An aspartate on a loop stands out at the rim of a largely hydrophobic site on this target, a phosphotransferase domain-containing protein from Nitrososphaerota. The binder is a 64-residue minibinder. Every structure and binding effect described here is a computational prediction, not a measurement.

Target sequence: MPINAELHCHNSFSNFHVGDDEPPYDCDVSIRDQLERSHNLGLDAIFVTNHNTLDGYRQLLEYKNDHAKFKNINVFPAEEITTDTGAHVLAYGIHDVISPGLSLEEVIDEVKKQGGVSSAPHPFSLLDALRGGAKKCDMVEVFNSNNVDILSNARATEFALDNNMIQVAGSDSHVLSTLGRCVNVLMIFYLL

Starting binder: MKELKYSSDNPDKGIYTLLYRTKIGGEETYKFVIFLDLKNPDDDSRIKRLLEFFIEIFEKKLKK

That aspartate, the target's D138, begins in a salt bridge with binder R46. The binder's third strand pairs, backbone to backbone, with the target's R181 to F189, while its helix lies across target residues such as I3, F47 and M139. Substitutions are always in the binder, and each mutant is built on the running best.

## Mutant 1: N10T

N10T is predicted to leave binding to the target as is, so N10 stays. Asparagine and threonine both only graze the target's N164 from the first strand, and trading one small polar side chain for another seems to matter little.

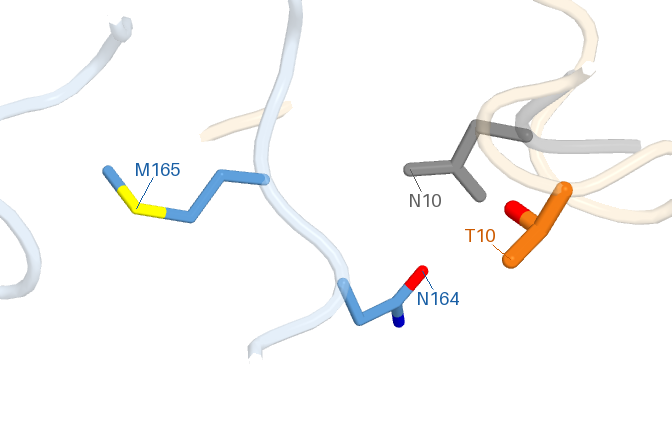
N10T beside target N164 and M165, with the old side chain gray, the new one orange and target residues blue. Here and below, any dashes link polar atoms that lie close in one sampled model; a bond that most other predictions lack is treated as absent in the text.

## Mutant 2: R46K

Against the running best, R46K likely ties on binding and is not kept. The helix lysine still rests against the target's D138 but lacks arginine's salt bridge. That ion pair therefore appears dispensable, at least while a long, positive side chain remains.

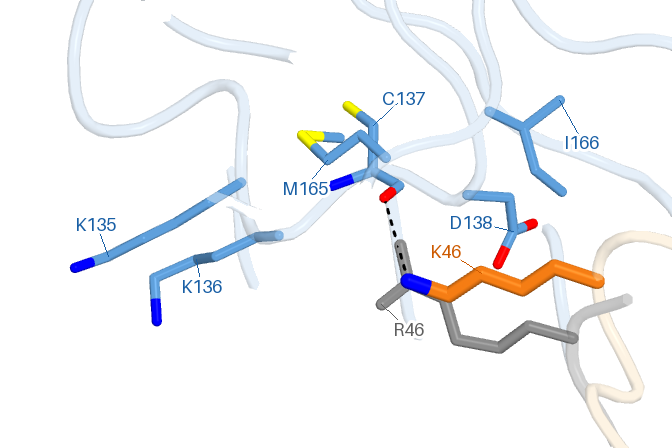
R46K near target D138, M165 and I166.

## Mutant 3: E27D

In terms of binding, E27D presumably puts the binder on par with the running best, which stands. This third-strand glutamate only brushes the target's R37 and S177, and the shorter aspartate makes no lasting contact. There was probably little to lose.

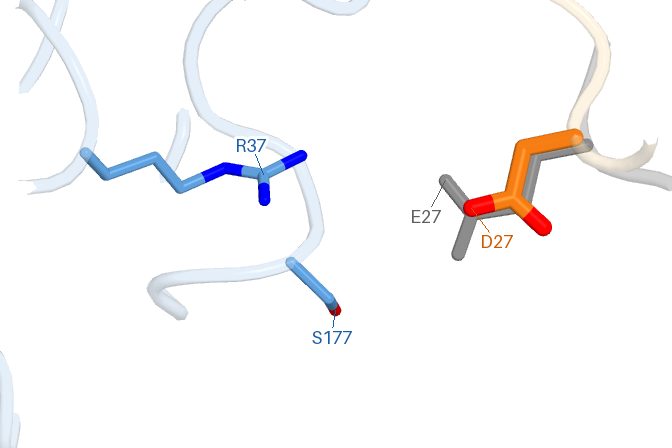
E27D near target R37 and S177.

## Mutant 4: L36I

The L36I variant is predicted to bind the target better and becomes the running best. Isoleucine preserves the third strand's backbone hydrogen bonds to target M187 and F189 and adds contact with I188. Binder F54 also gains contacts with target I3, A5 and F47. Side chains that branch near the backbone favor strands, so isoleucine may both steady the pairing and improve the packing.

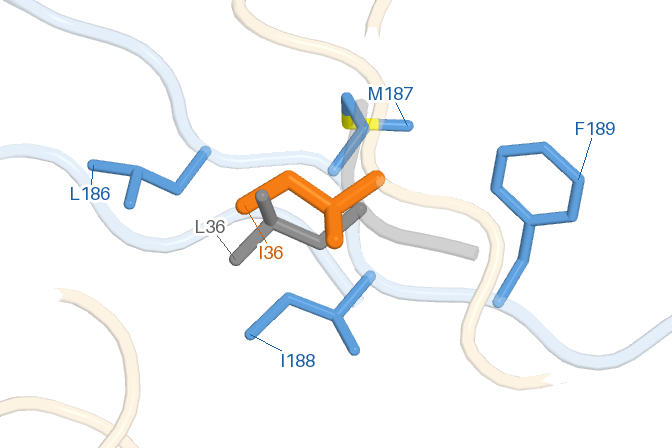
L36I beside target L186, M187, I188 and F189.

## Mutant 5: F32M

The binder is altered by F32M. Its modelled grip stays about as it was, and F32 is retained. Methionine keeps the strand pairing with target V183 and V185 and still touches V168 and A169, exchanging V142 and Q167 for N184. A long, flexible hydrophobic side chain can apparently stand in for the ring.

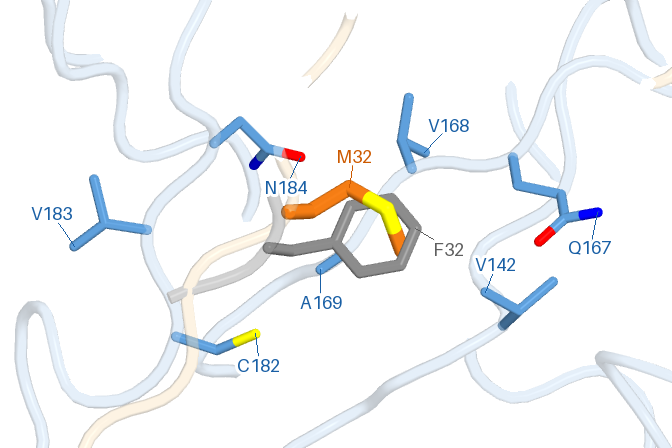
F32M among target V142, Q167, V168, A169 and N184.

## Mutant 6: S8W

Against the target, the S8W variant is predicted to perform worse than the running best and is dropped. On the first strand, serine touches target L161 and hydrogen-bonds to Q167. Tryptophan retains a bond to Q167 but leaves L161 to lie against T157 and Q167. Its bulk may fit poorly here.

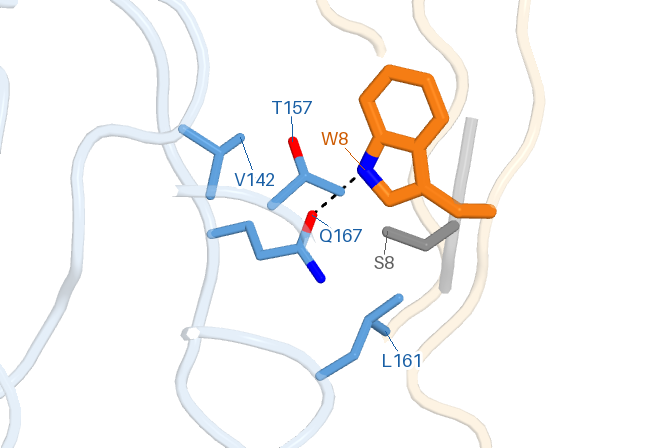
S8W near target T157, L161 and Q167.

## Mutant 7: K13L

K13L is predicted to strengthen binding and is carried forward. This loop lysine hydrogen-bonds to the backbone of target N164, whereas leucine simply leans against that residue. Shielding a charge from water is costly, so an uncharged contact may be worth more than the lost bond.

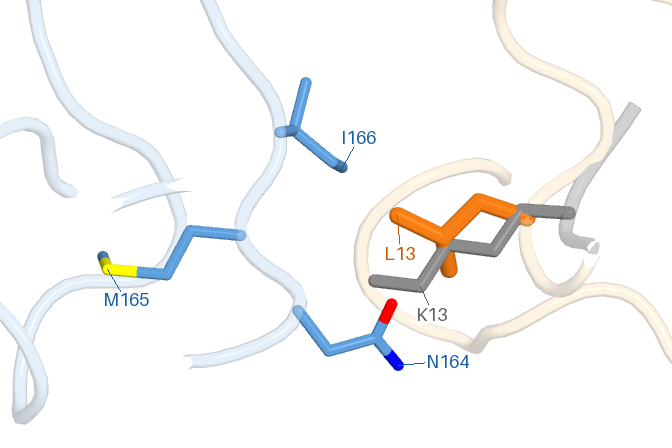
K13L beside target N164, M165 and I166.

## Mutant 8: K31R

Against the running best, K31R likely loses on binding, so K31 stays. The third-strand lysine lies against target V185, and arginine reaches V183 as well. The contacts do not explain the loss, though valines offer arginine's broad charged tip no partner.

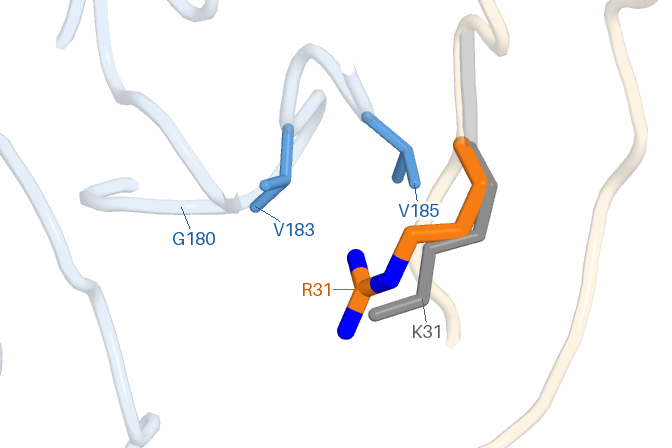
K31R near target V183 and V185.

## Mutant 9: D37P

D37P presumably makes the binder inferior to the running best at binding, and it is discarded. Aspartate hardly touches target F189, while proline contacts both F189 and L191. However, proline has no backbone NH and restricts the chain's shape, which may strain the end of the paired strand.

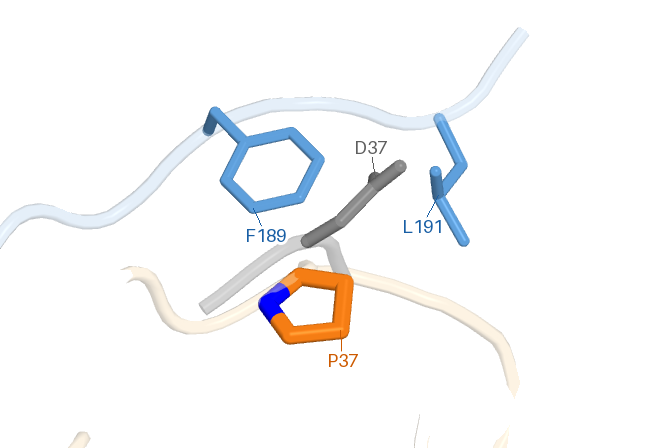
D37P beside target F189 and L191.

## Mutant 10: F32V+L38M

The F32V+L38M variant is predicted to bind far worse and is set aside. Binder F32 had covered target V142 and Q167 to A169, and L38, just past the third strand, had touched I188 to Y190. The mutant has no reliable modelled placement, so new contacts cannot be read. Valine may be too short for a space that methionine could fill, but L38M could also be responsible.

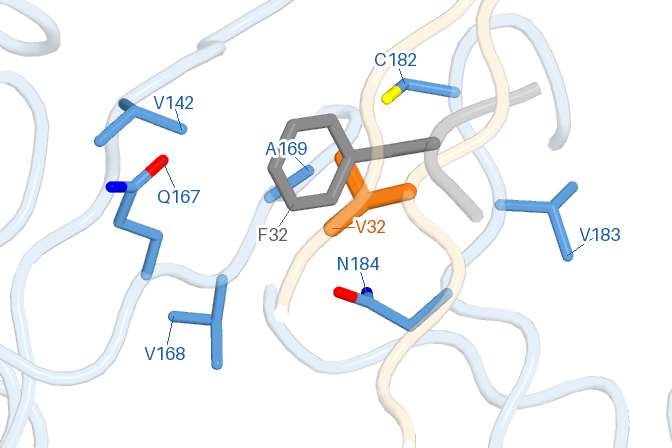
F32V with target V142, Q167, V168 and A169.

## Mutant 11: L19N+I55L

The binder is altered by L19N+I55L. Its predicted grip is greatly loosened, and neither substitution is kept. On the second strand, leucine rests against target F143, a contact the polar asparagine does not hold. Helix position 55 shifts from target Y190 to I188, and binder S8 and N10 lose hydrogen bonds to target Q167 and N164. Losing the hydrophobic partner of F143 is a plausible cause, though neither substitution is tested alone.

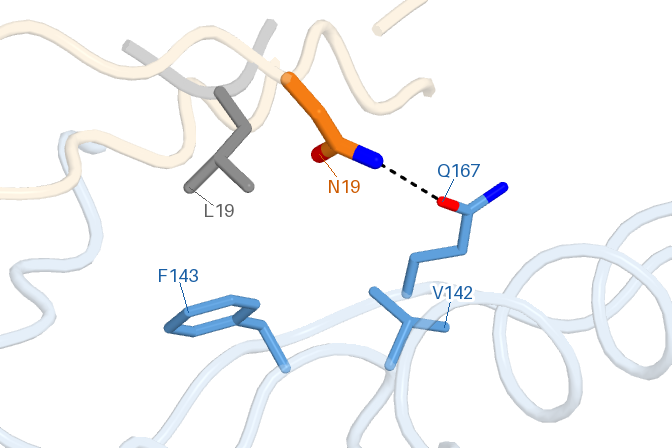
L19N near target V142, F143 and Q167.

## Mutant 12: D9Y+F58W

Against the target, D9Y+F58W is predicted to perform better and becomes the running best. The first-strand aspartate only skims target L161, and tyrosine finds no stable contact. On the helix, tryptophan keeps phenylalanine's contacts with target I3 and I188, reaches M1 and hydrogen-bonds to its backbone. A larger ring with an NH donor could explain the gain, but a contribution from Y9 cannot be excluded.

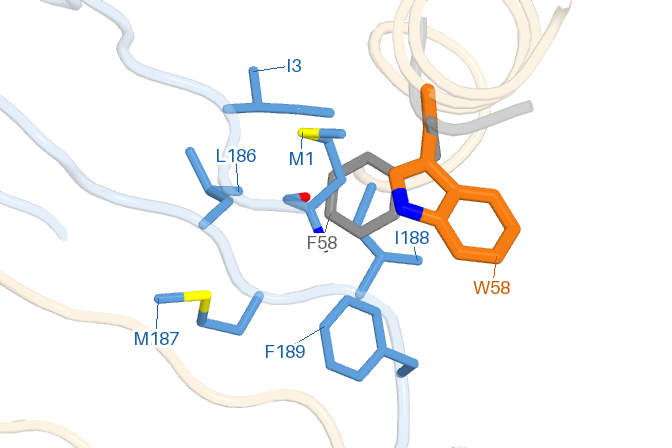
F58W among target M1, I3 and I188.

## Mutant 13: V33I+L51M

V33I+L51M is predicted to leave binding essentially unchanged and is not adopted. Isoleucine on the third strand extends valine's contact with target V185 to M187, while methionine on the helix touches I188 as leucine did. Both swaps preserve hydrophobic character, which may be why the pair is tolerated.

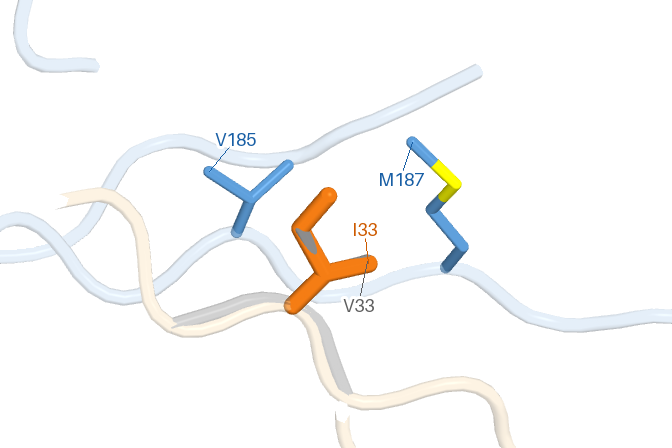
V33I beside target V185 and M187.

## Mutant 14: I47L

Against the running best, I47L likely wins on binding and is carried forward. Both side chains touch target I166, so the local contacts do not explain the gain. Leucine generally suits a helix better than isoleucine and may settle this one. Elsewhere, binder W58 gains a hydrogen bond to the backbone of target I188, and binder T29 meets target R181.

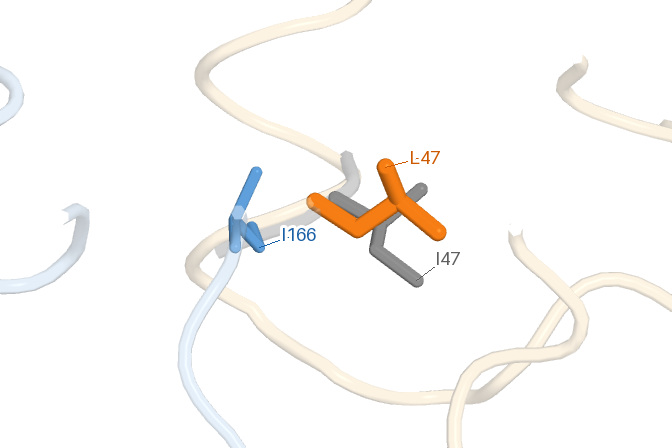
I47L beside target I166.

## Mutant 15: I34L

In terms of binding, I34L presumably leaves the binder on par with the running best, so I34 stays. Leucine loses contact with target V168 but keeps the backbone hydrogen bonds to V185 and M187. The strand pairing seems to matter more here than the side chain's exact shape.

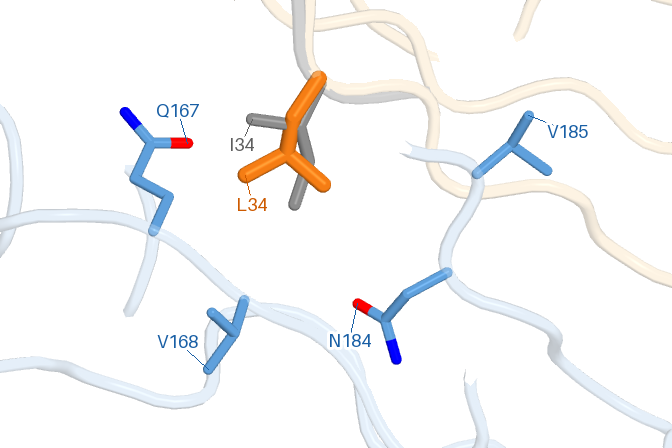
I34L near target V168, N184 and V185.

## Mutant 16: D37V+F53V

The D37V+F53V variant is predicted to bind far worse and is dropped. Position 37 exchanges target F189 for L191. On the helix, phenylalanine spans target F47, F76, Y92 and G93, whereas valine reaches only F47 and V117. Underfilling this aromatic pocket is a likely cost, although D37V may share the blame.

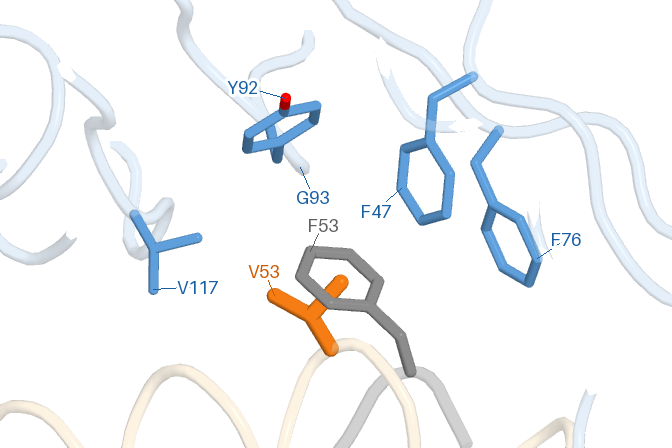
F53V among target F47, F76, Y92, G93 and V117.

## Mutant 17: R49F

The binder is altered by R49F. Its modelled grip is loosened, and R49 is retained. This helix arginine touches target V117, hydrogen-bonds to the backbone of G116 and forms a salt bridge with D138. Phenylalanine instead contacts target F47, Y92, V117 and M139, while binder L50 loses M139. The new hydrophobic contacts apparently fail to repay the lost polar ones.

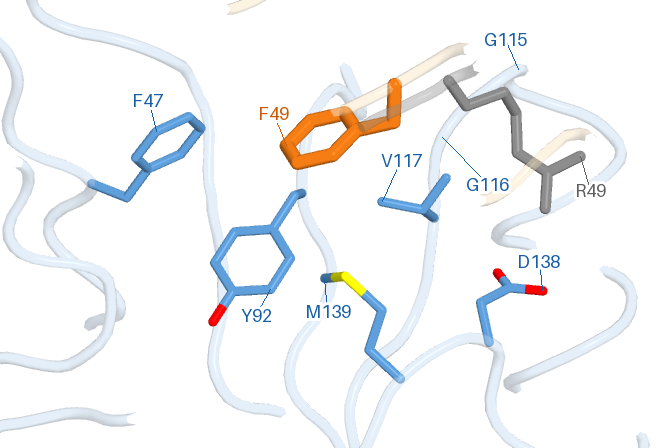
R49F among target F47, Y92, G116, V117, D138 and M139.

## Mutant 18: K39R

Against the target, K39R is predicted to perform on par with the running best, which stands. The loop lysine lies along target Y190 and L191, while arginine moves to F189. Either long, positive side chain seems acceptable at this edge.

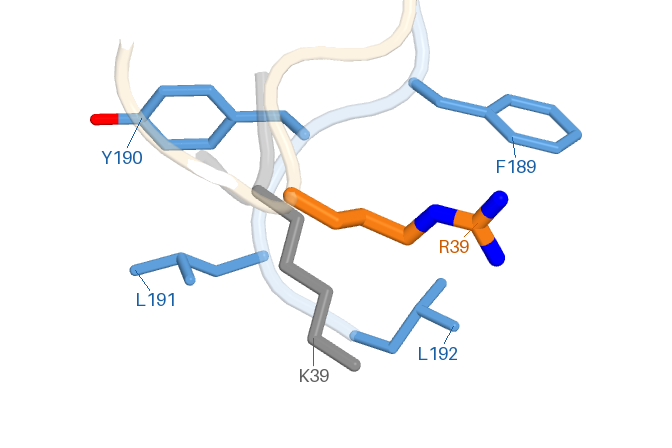
K39R near target F189, Y190 and L191.

## What the target wants

The best design overall is mutant 14, carrying D9Y+K13L+L36I+I47L+F58W. It is predicted to bind far better than the start, with a confidently modelled interface.

Final binder: MKELKYSSYNPDLGIYTLLYRTKIGGEETYKFVIFIDLKNPDDDSRLKRLLEFFIEIWEKKLKK

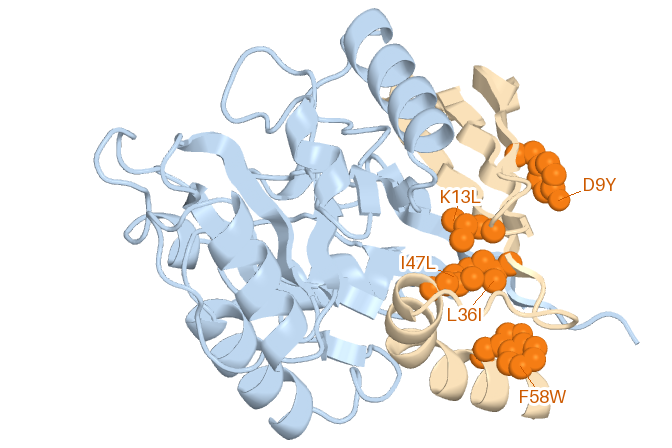
The final complex, with the target pale blue, the binder pale orange and side chains that differ from the start as orange spheres.

The predictions favor a binder strand that pairs with target R181 to F189 through positions 30, 32, 34, 36 and 38. They favor a large hydrophobic side chain at 32, either phenylalanine or methionine, isoleucine or leucine at 34, and isoleucine at 36. Nearby, they favor a small serine at 8 and leucine at 13.

On the helix, they favor leucine at 47 against target I166 and arginine at 49 for target D138 and the G116 backbone. Binder F54 and I57 cover the hydrophobic surface around target I3. Paired substitutions suggest, less firmly, keeping binder L19 against target F143, binder F53 in the aromatic pocket, and binder W58, accompanied by Y9, beside target I188.

The predictions argue against tryptophan at 8, arginine at 31, proline at 37 and phenylalanine at 49, and tentatively against shrinking 32 or 53 or making 19 polar. Extra contact alone is no guide: the favored side chains suit both the target surface and the binder backbone that carries them.